Student: The target is YcfA-like protein from Enterobacterales.

Its sequence is: MGDCGEDYSAIRERNKKNKNDRLQQNKDLINSSGIKYKVDSSGSMHFETPNGKVIFYPTTNKIQHKQRIMFGGAKKAIDYINKQWRE

The starting minibinder is: SEEEAEAALEAQLPEEFSAKDYINFMVKKNPAKFLRMIAFAKSKGETEKAAVLTSIFESVKKNGTYPNYSAEELEVVIQVDDELARALAD

Tutor: Every structure and every effect on binding discussed here is a computer prediction, not a measurement.

Student: What does E75R, in the binder's fifth helix, do?

Tutor: It gives a predicted loss. Arg75 rests against the target's Ile55, just as glutamate does. Elsewhere, binder Tyr22 loses contact with target Phe71, while the backbone of binder Asp90 gains a hydrogen bond to target Lys16. A positive charge may be unwelcome near the target's Lys53, though the contacts don't establish that. The starting design remains our baseline.

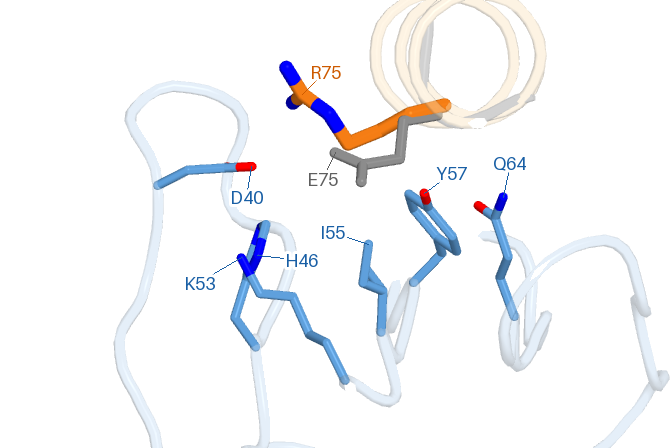
E75R is shown with the old side chain in gray, the new one in orange, and target residues, including Lys53 and Ile55, in blue. The close-ups each come from a single predicted structure, whose polar contacts are dashed; the description keeps to bonds found in a majority of the models.

Student: And L74Y, one position earlier?

Tutor: That mutant also shows a predicted loss. Leu74 lies against the target's Gln67, whereas tyrosine only grazes target Gln64. The backbone hydrogen bond from binder Tyr69 to Gln67 disappears too, suggesting that the larger ring fits poorly and disturbs its surroundings.

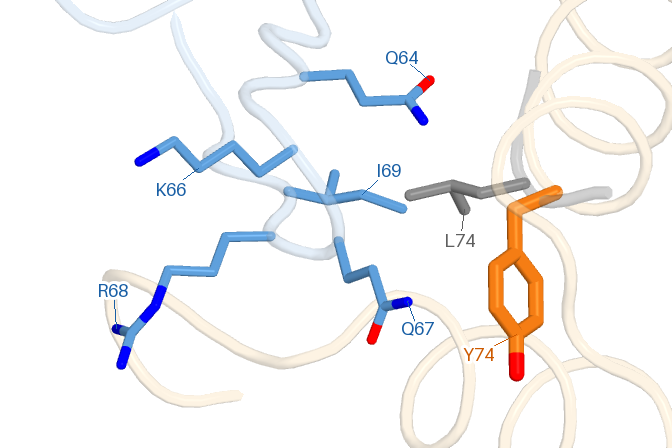
L74Y appears with target residues Gln64, Gln67 and Arg68.

Student: How does D82V fare, further along that helix?

Tutor: The result is a predicted loss. Asp82 hydrogen-bonds to both the side chains and the backbone of the target's Thr59 and Thr60, and touches its Tyr57. Valine keeps only a contact with Thr60. Its side chain cannot accept hydrogen bonds, which probably makes it a poor partner for this polar loop.

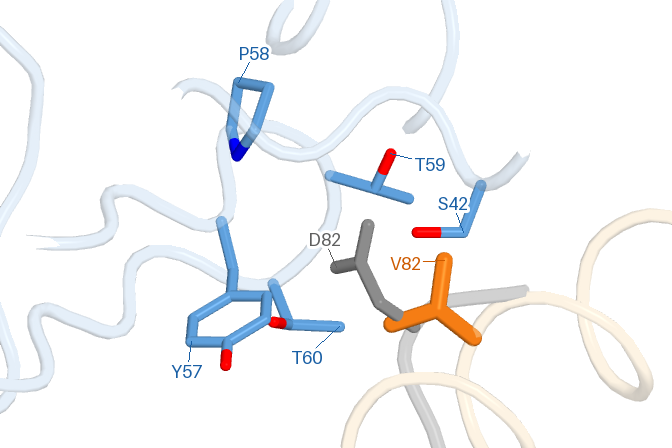
D82V is shown beside the target's Tyr57, Thr59 and Thr60.

Student: What about D90W, at the binder's C-terminus?

Tutor: Predicted binding is essentially unchanged. Aspartate and tryptophan each only brush the target's Lys16, so the big ring apparently finds no surface to bury itself against. Asp90 stays.

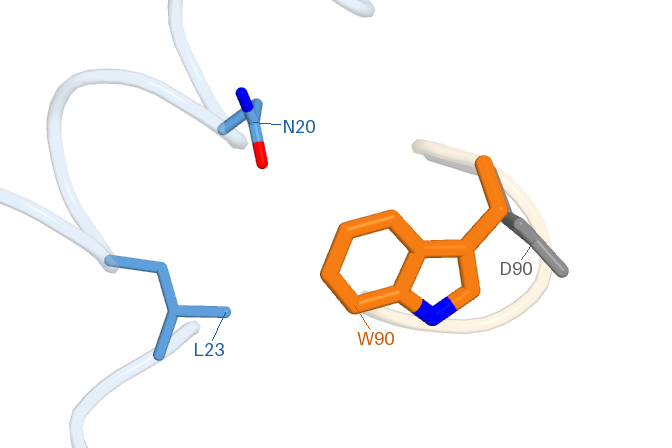
D90W is drawn with target residues Asn20 and Leu23.

Student: What happens with A71E, early in the fifth helix?

Tutor: It is neutral in the prediction. Ala71 makes a backbone hydrogen bond to the target's Gln64, while Glu71 instead leans on target Lys66, without forming a salt bridge. One contact may simply offset the other, and alanine is retained.

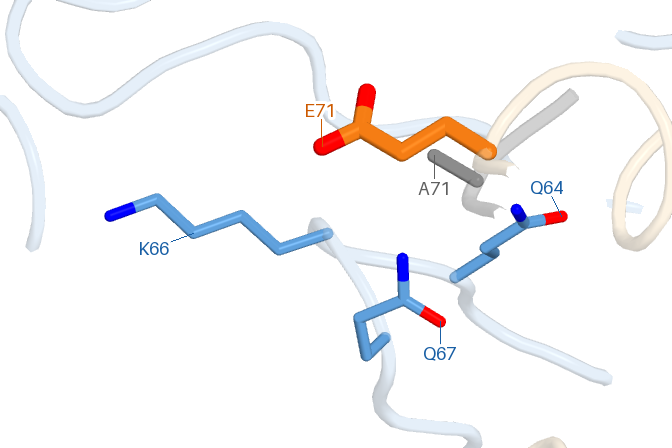
A71E appears alongside the target's Gln64, Lys66 and Gln67.

Student: And R86H, toward the other end of the helix?

Tutor: Here there is a predicted loss. Arg86 lies against the target's Leu23 and Thr59, and hydrogen-bonds to Thr59 and to the backbone of target Ser42. Histidine hardly reaches Leu23 and Thr59 and makes neither bond, likely because it is too short. Binder Asp82 also loses a hydrogen bond to Thr59.

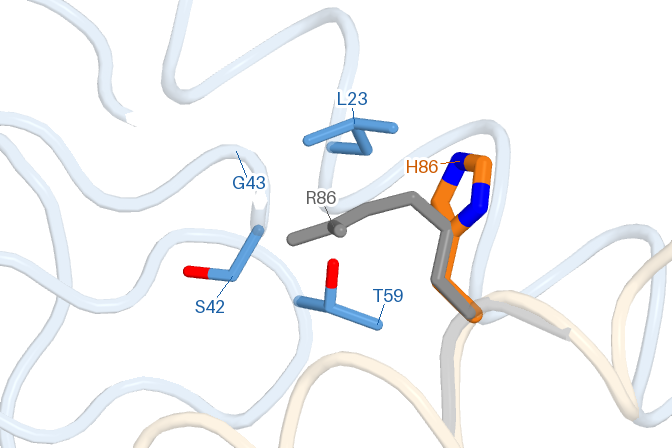
R86H is shown with target residues Leu23, Ser42 and Thr59.

Student: How does R86K compare with the baseline?

Tutor: Lysine brings a predicted loss as well. It keeps the charge but loses arginine's hydrogen bonds and close packing, and a new bond from binder Glu83 to target Ser42 doesn't compensate. Together, these two mutants suggest that the site needs arginine's reach and its broad guanidinium group, which can donate hydrogen bonds in several directions.

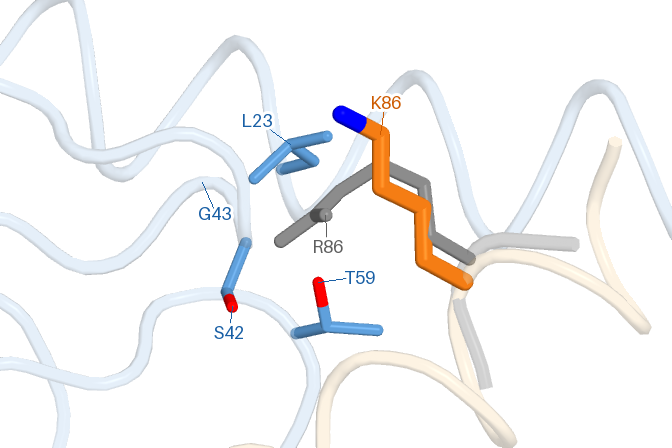
R86K is drawn among the target's Leu23, Ser42, Gly43 and Thr59.

Student: Back at position 75, what does E75M do?

Tutor: It makes no appreciable predicted difference. Methionine keeps the contact with target Ile55, and binder Lys49 and Glu83 gain hydrogen bonds to target Ser42. The negative charge seems dispensable, but a hydrophobic replacement offers no evident advantage, so Glu75 stays.

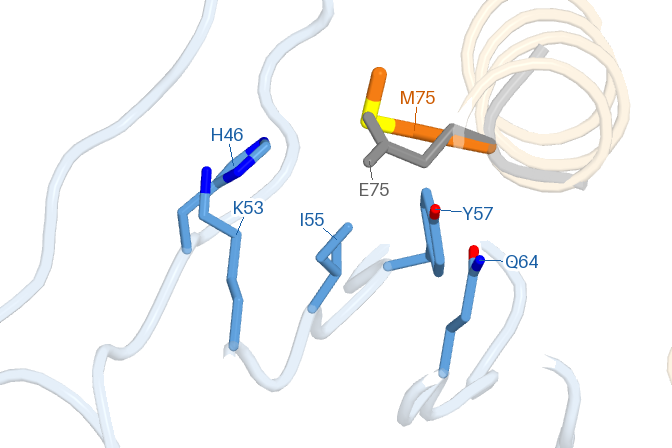
E75M appears with target residues His46, Lys53 and Ile55.

Student: What about Y22W, in the binder's second helix?

Tutor: That comes out as a predicted loss. Tyr22 sits against the target's Lys62 and Phe71. Tryptophan keeps Lys62 but exchanges Phe71 for target Ile69. The bulkier ring may be harder to accommodate, although that exchange alone doesn't explain the outcome.

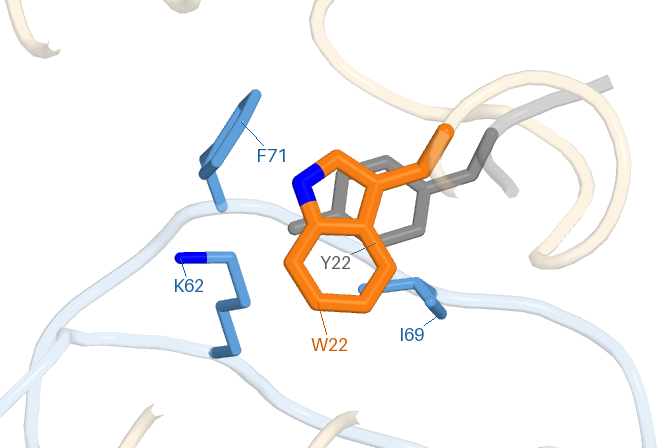
Y22W is shown beside the target's Lys62, Ile69 and Phe71.

Student: And I78W, in the middle of the fifth helix?

Tutor: Predicted binding holds level. Tryptophan touches the same target residues as isoleucine: Tyr57, Lys62 and Ile69. This largely hydrophobic patch appears to have room for a bigger side chain without rewarding the extra bulk. The baseline is still the starting design.

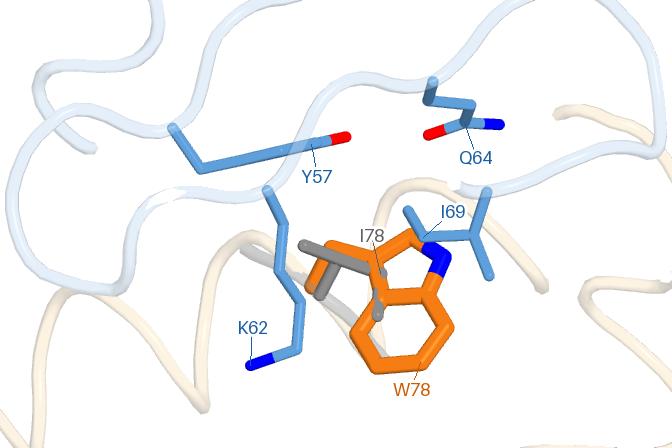
I78W is drawn with target residues Tyr57, Lys62 and Ile69.

Student: What does D81S do, a helical turn further on?

Tutor: There is neither a predicted gain nor a loss. Asp81 forms a salt bridge with the target's Lys62, while serine merely skims target Thr60. Binder Tyr22 also loses target Phe71, and binder Lys49 and Glu83 gain hydrogen bonds to target Ser42. Either the bridge contributes little or these shifts balance out. Asp81 is kept.

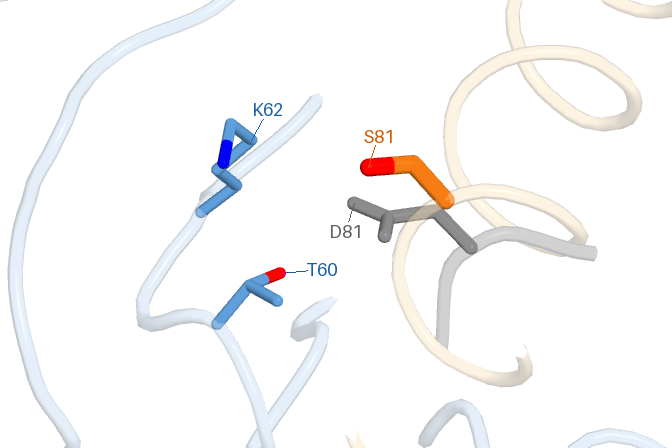
D81S appears next to the target's Thr60 and Lys62.

Student: How does I78L turn out?

Tutor: It produces a large predicted gain and becomes the baseline. Ile78 contacts the target's Tyr57, Lys62 and Ile69, whereas Leu78 settles against Tyr57 and target Gln64. The two side chains are the same size, but leucine branches further from the backbone and generally suits a helix better. Since tryptophan makes no difference here, shape and helix preference are likelier explanations than bulk, though the contacts alone don't account for so large an effect.

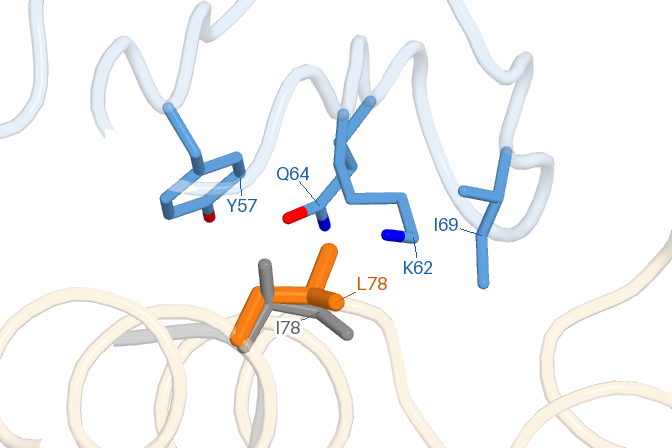
I78L is shown among target residues Tyr57, Lys62, Gln64 and Ile69.

Student: With Leu78 in place, what does A89E do at the end of that helix?

Tutor: The prediction is about the same as for the new baseline. Ala89 touches the target's Lys19 and makes a backbone hydrogen bond to its Asn20. Glutamate replaces these with a salt bridge to Lys19. Charge pairs exposed to water often add little, which may apply here. Ala89 remains.

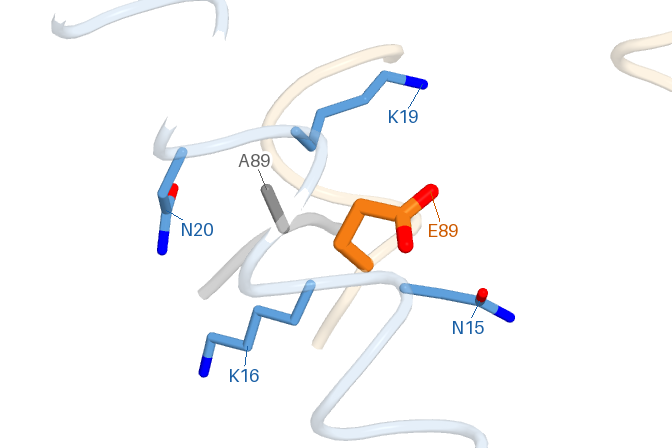
A89E is drawn with the target's Lys16, Lys19 and Asn20.

Student: What about an aromatic ring at position 75, with E75F?

Tutor: Predicted binding doesn't move appreciably. Phenylalanine keeps target Ile55 and adds target His46, while binder Lys49, Gln79 and Glu83 gain hydrogen bonds to target Ser42. As with methionine, extra contacts don't amount to a predicted gain, and the mutation is not carried forward.

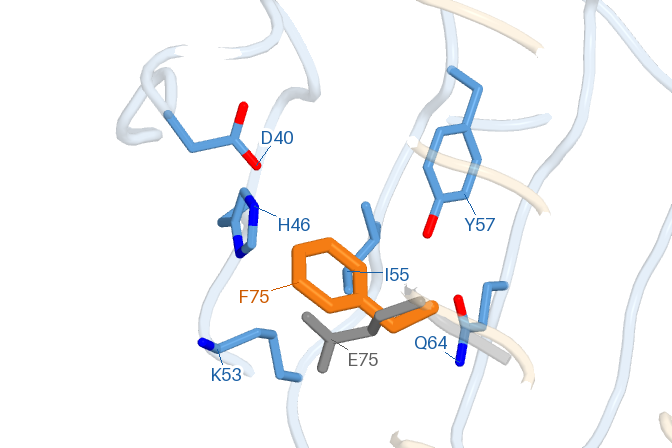
E75F appears with target residues Asp40, His46 and Ile55.

Student: And S70T, in the loop just before the fifth helix?

Tutor: This mutant is predicted to be neutral. Serine and threonine both make only glancing contact with the target's Gln67, so the added methyl group seems to have little to do. Serine stays.

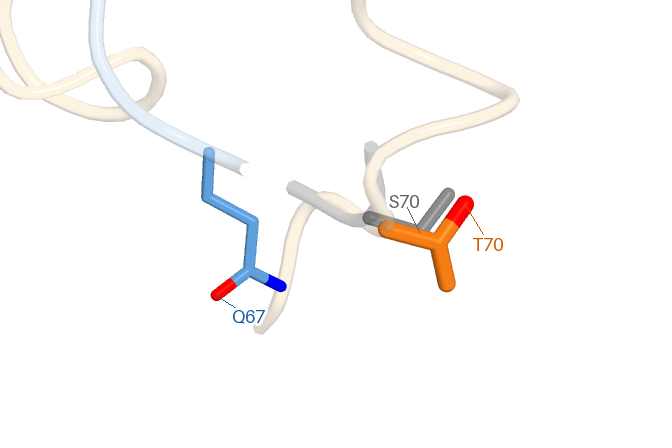
S70T is shown beside the target's Gln67.

Student: What happens in the second helix with Y22A?

Tutor: It leaves predicted binding much as it is. In this baseline Tyr22 rests on the target's Lys62 and Ile69. Alanine scarcely reaches Ile69, while binder Glu15 picks up a contact with target Lys76. Tyrosine is retained, but its ring appears dispensable. That fits the idea that tryptophan's problem is excess bulk, although the two mutants have different baselines.

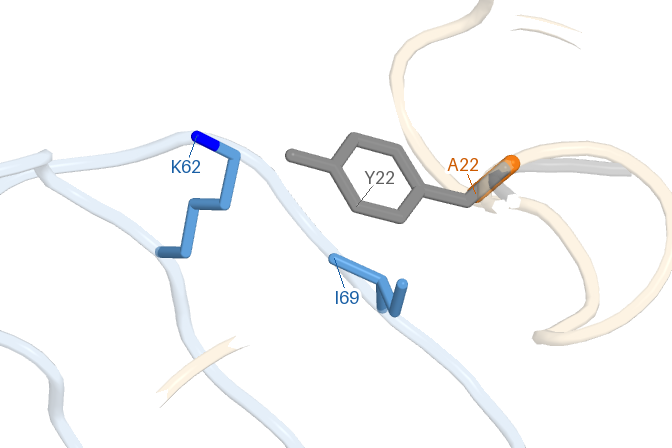
Y22A is drawn with target residues Lys62 and Ile69.

Student: How about D81T?

Tutor: No real change is predicted. In the Leu78 baseline, Asp81 lacks the salt bridge and only grazes the target's Thr60, as does threonine. Along with the serine mutant, this suggests that position 81 contributes little. The baseline keeps aspartate.

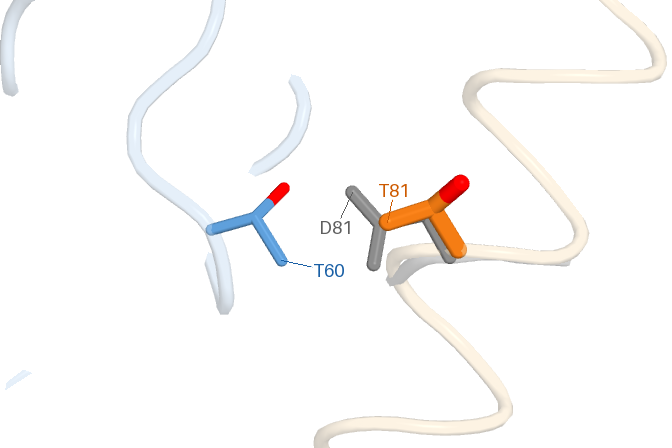
D81T appears next to the target's Thr60.

Student: What does A85L do, also in the fifth helix?

Tutor: It comes out even with the baseline in predicted binding. Ala85 touches the target's Thr59, and leucine extends that contact to target Lys19 and Thr60. These neighbours are polar, so covering them with a hydrophobic side chain may bring little benefit. Alanine stays.

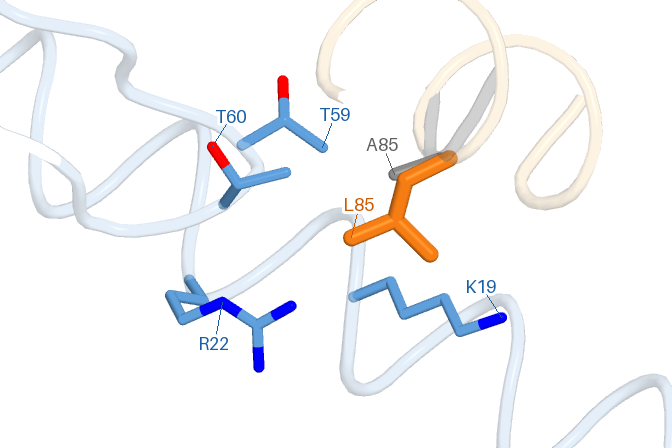
A85L is shown with target residues Lys19, Arg22, Thr59 and Thr60.

Student: And F17M, in the binder's first strand?

Tutor: That yields a predicted gain and joins the baseline. Both residues make a backbone-to-backbone hydrogen bond with the target's Ile69, but phenylalanine lies against Ile69, while methionine lies against target Phe71. The flexible chain may fit this surface better while preserving the strand pairing.

Other contacts shift too. Binder Glu3 gains a hydrogen bond to target Asn15, binder Leu74 exchanges target Ile69 for Arg68, binder Glu10 loses Phe71, and binder Glu75 comes near the like-charged target Asp40. The cause may therefore not be purely local.

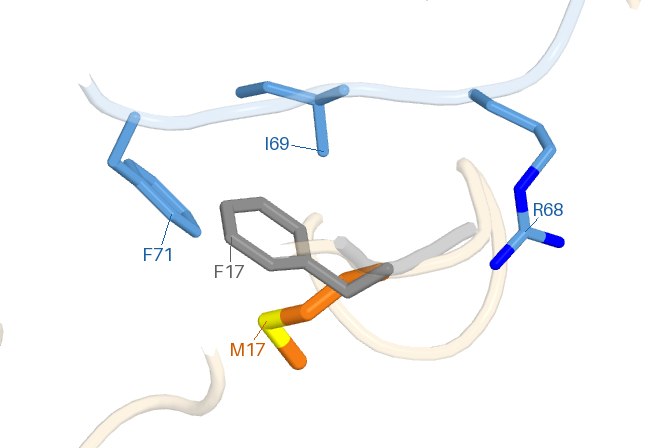
F17M is drawn beside the target's Arg68, Ile69 and Phe71.

Student: Which design is best overall?

Tutor: The one carrying I78L and F17M. It shows a large predicted gain over the start, and its interface is modelled with confidence.

Its sequence is: SEEEAEAALEAQLPEEMSAKDYINFMVKKNPAKFLRMIAFAKSKGETEKAAVLTSIFESVKKNGTYPNYSAEELEVVLQVDDELARALAD

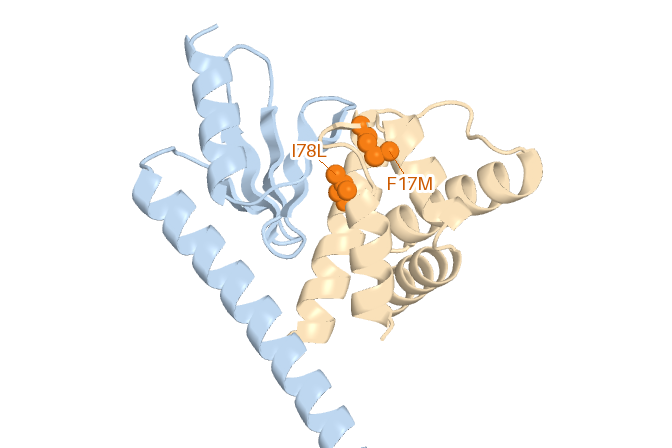
The whole final complex is shown with the target in pale blue, the binder in pale orange, and the side chains changed by I78L and F17M as orange spheres.

Student: So what does this target want from a binder?

Tutor: The predictions favor well-shaped hydrophobic side chains alongside precise polar contacts. In the binder's fifth helix, that means leucine at 78 against the target's Tyr57, Gln64 and Ile69, and leucine at 74 beside its Gln67. Further along, they favor aspartate at 82, bonding to the target's Thr59 and Thr60, and arginine at 86, reaching its Ser42 and Thr59. In the binder's strand, methionine is preferred at 17, with its backbone paired to target Ile69 and its side chain on target Phe71.

They argue against valine at binder position 82, histidine or even lysine at 86, tyrosine at 74, tryptophan at 22 and arginine at 75. Binder positions 70, 71, 81, 85, 89 and 90 tolerate the substitutions tried, but extra bulk or a new salt bridge there brings no predicted gain.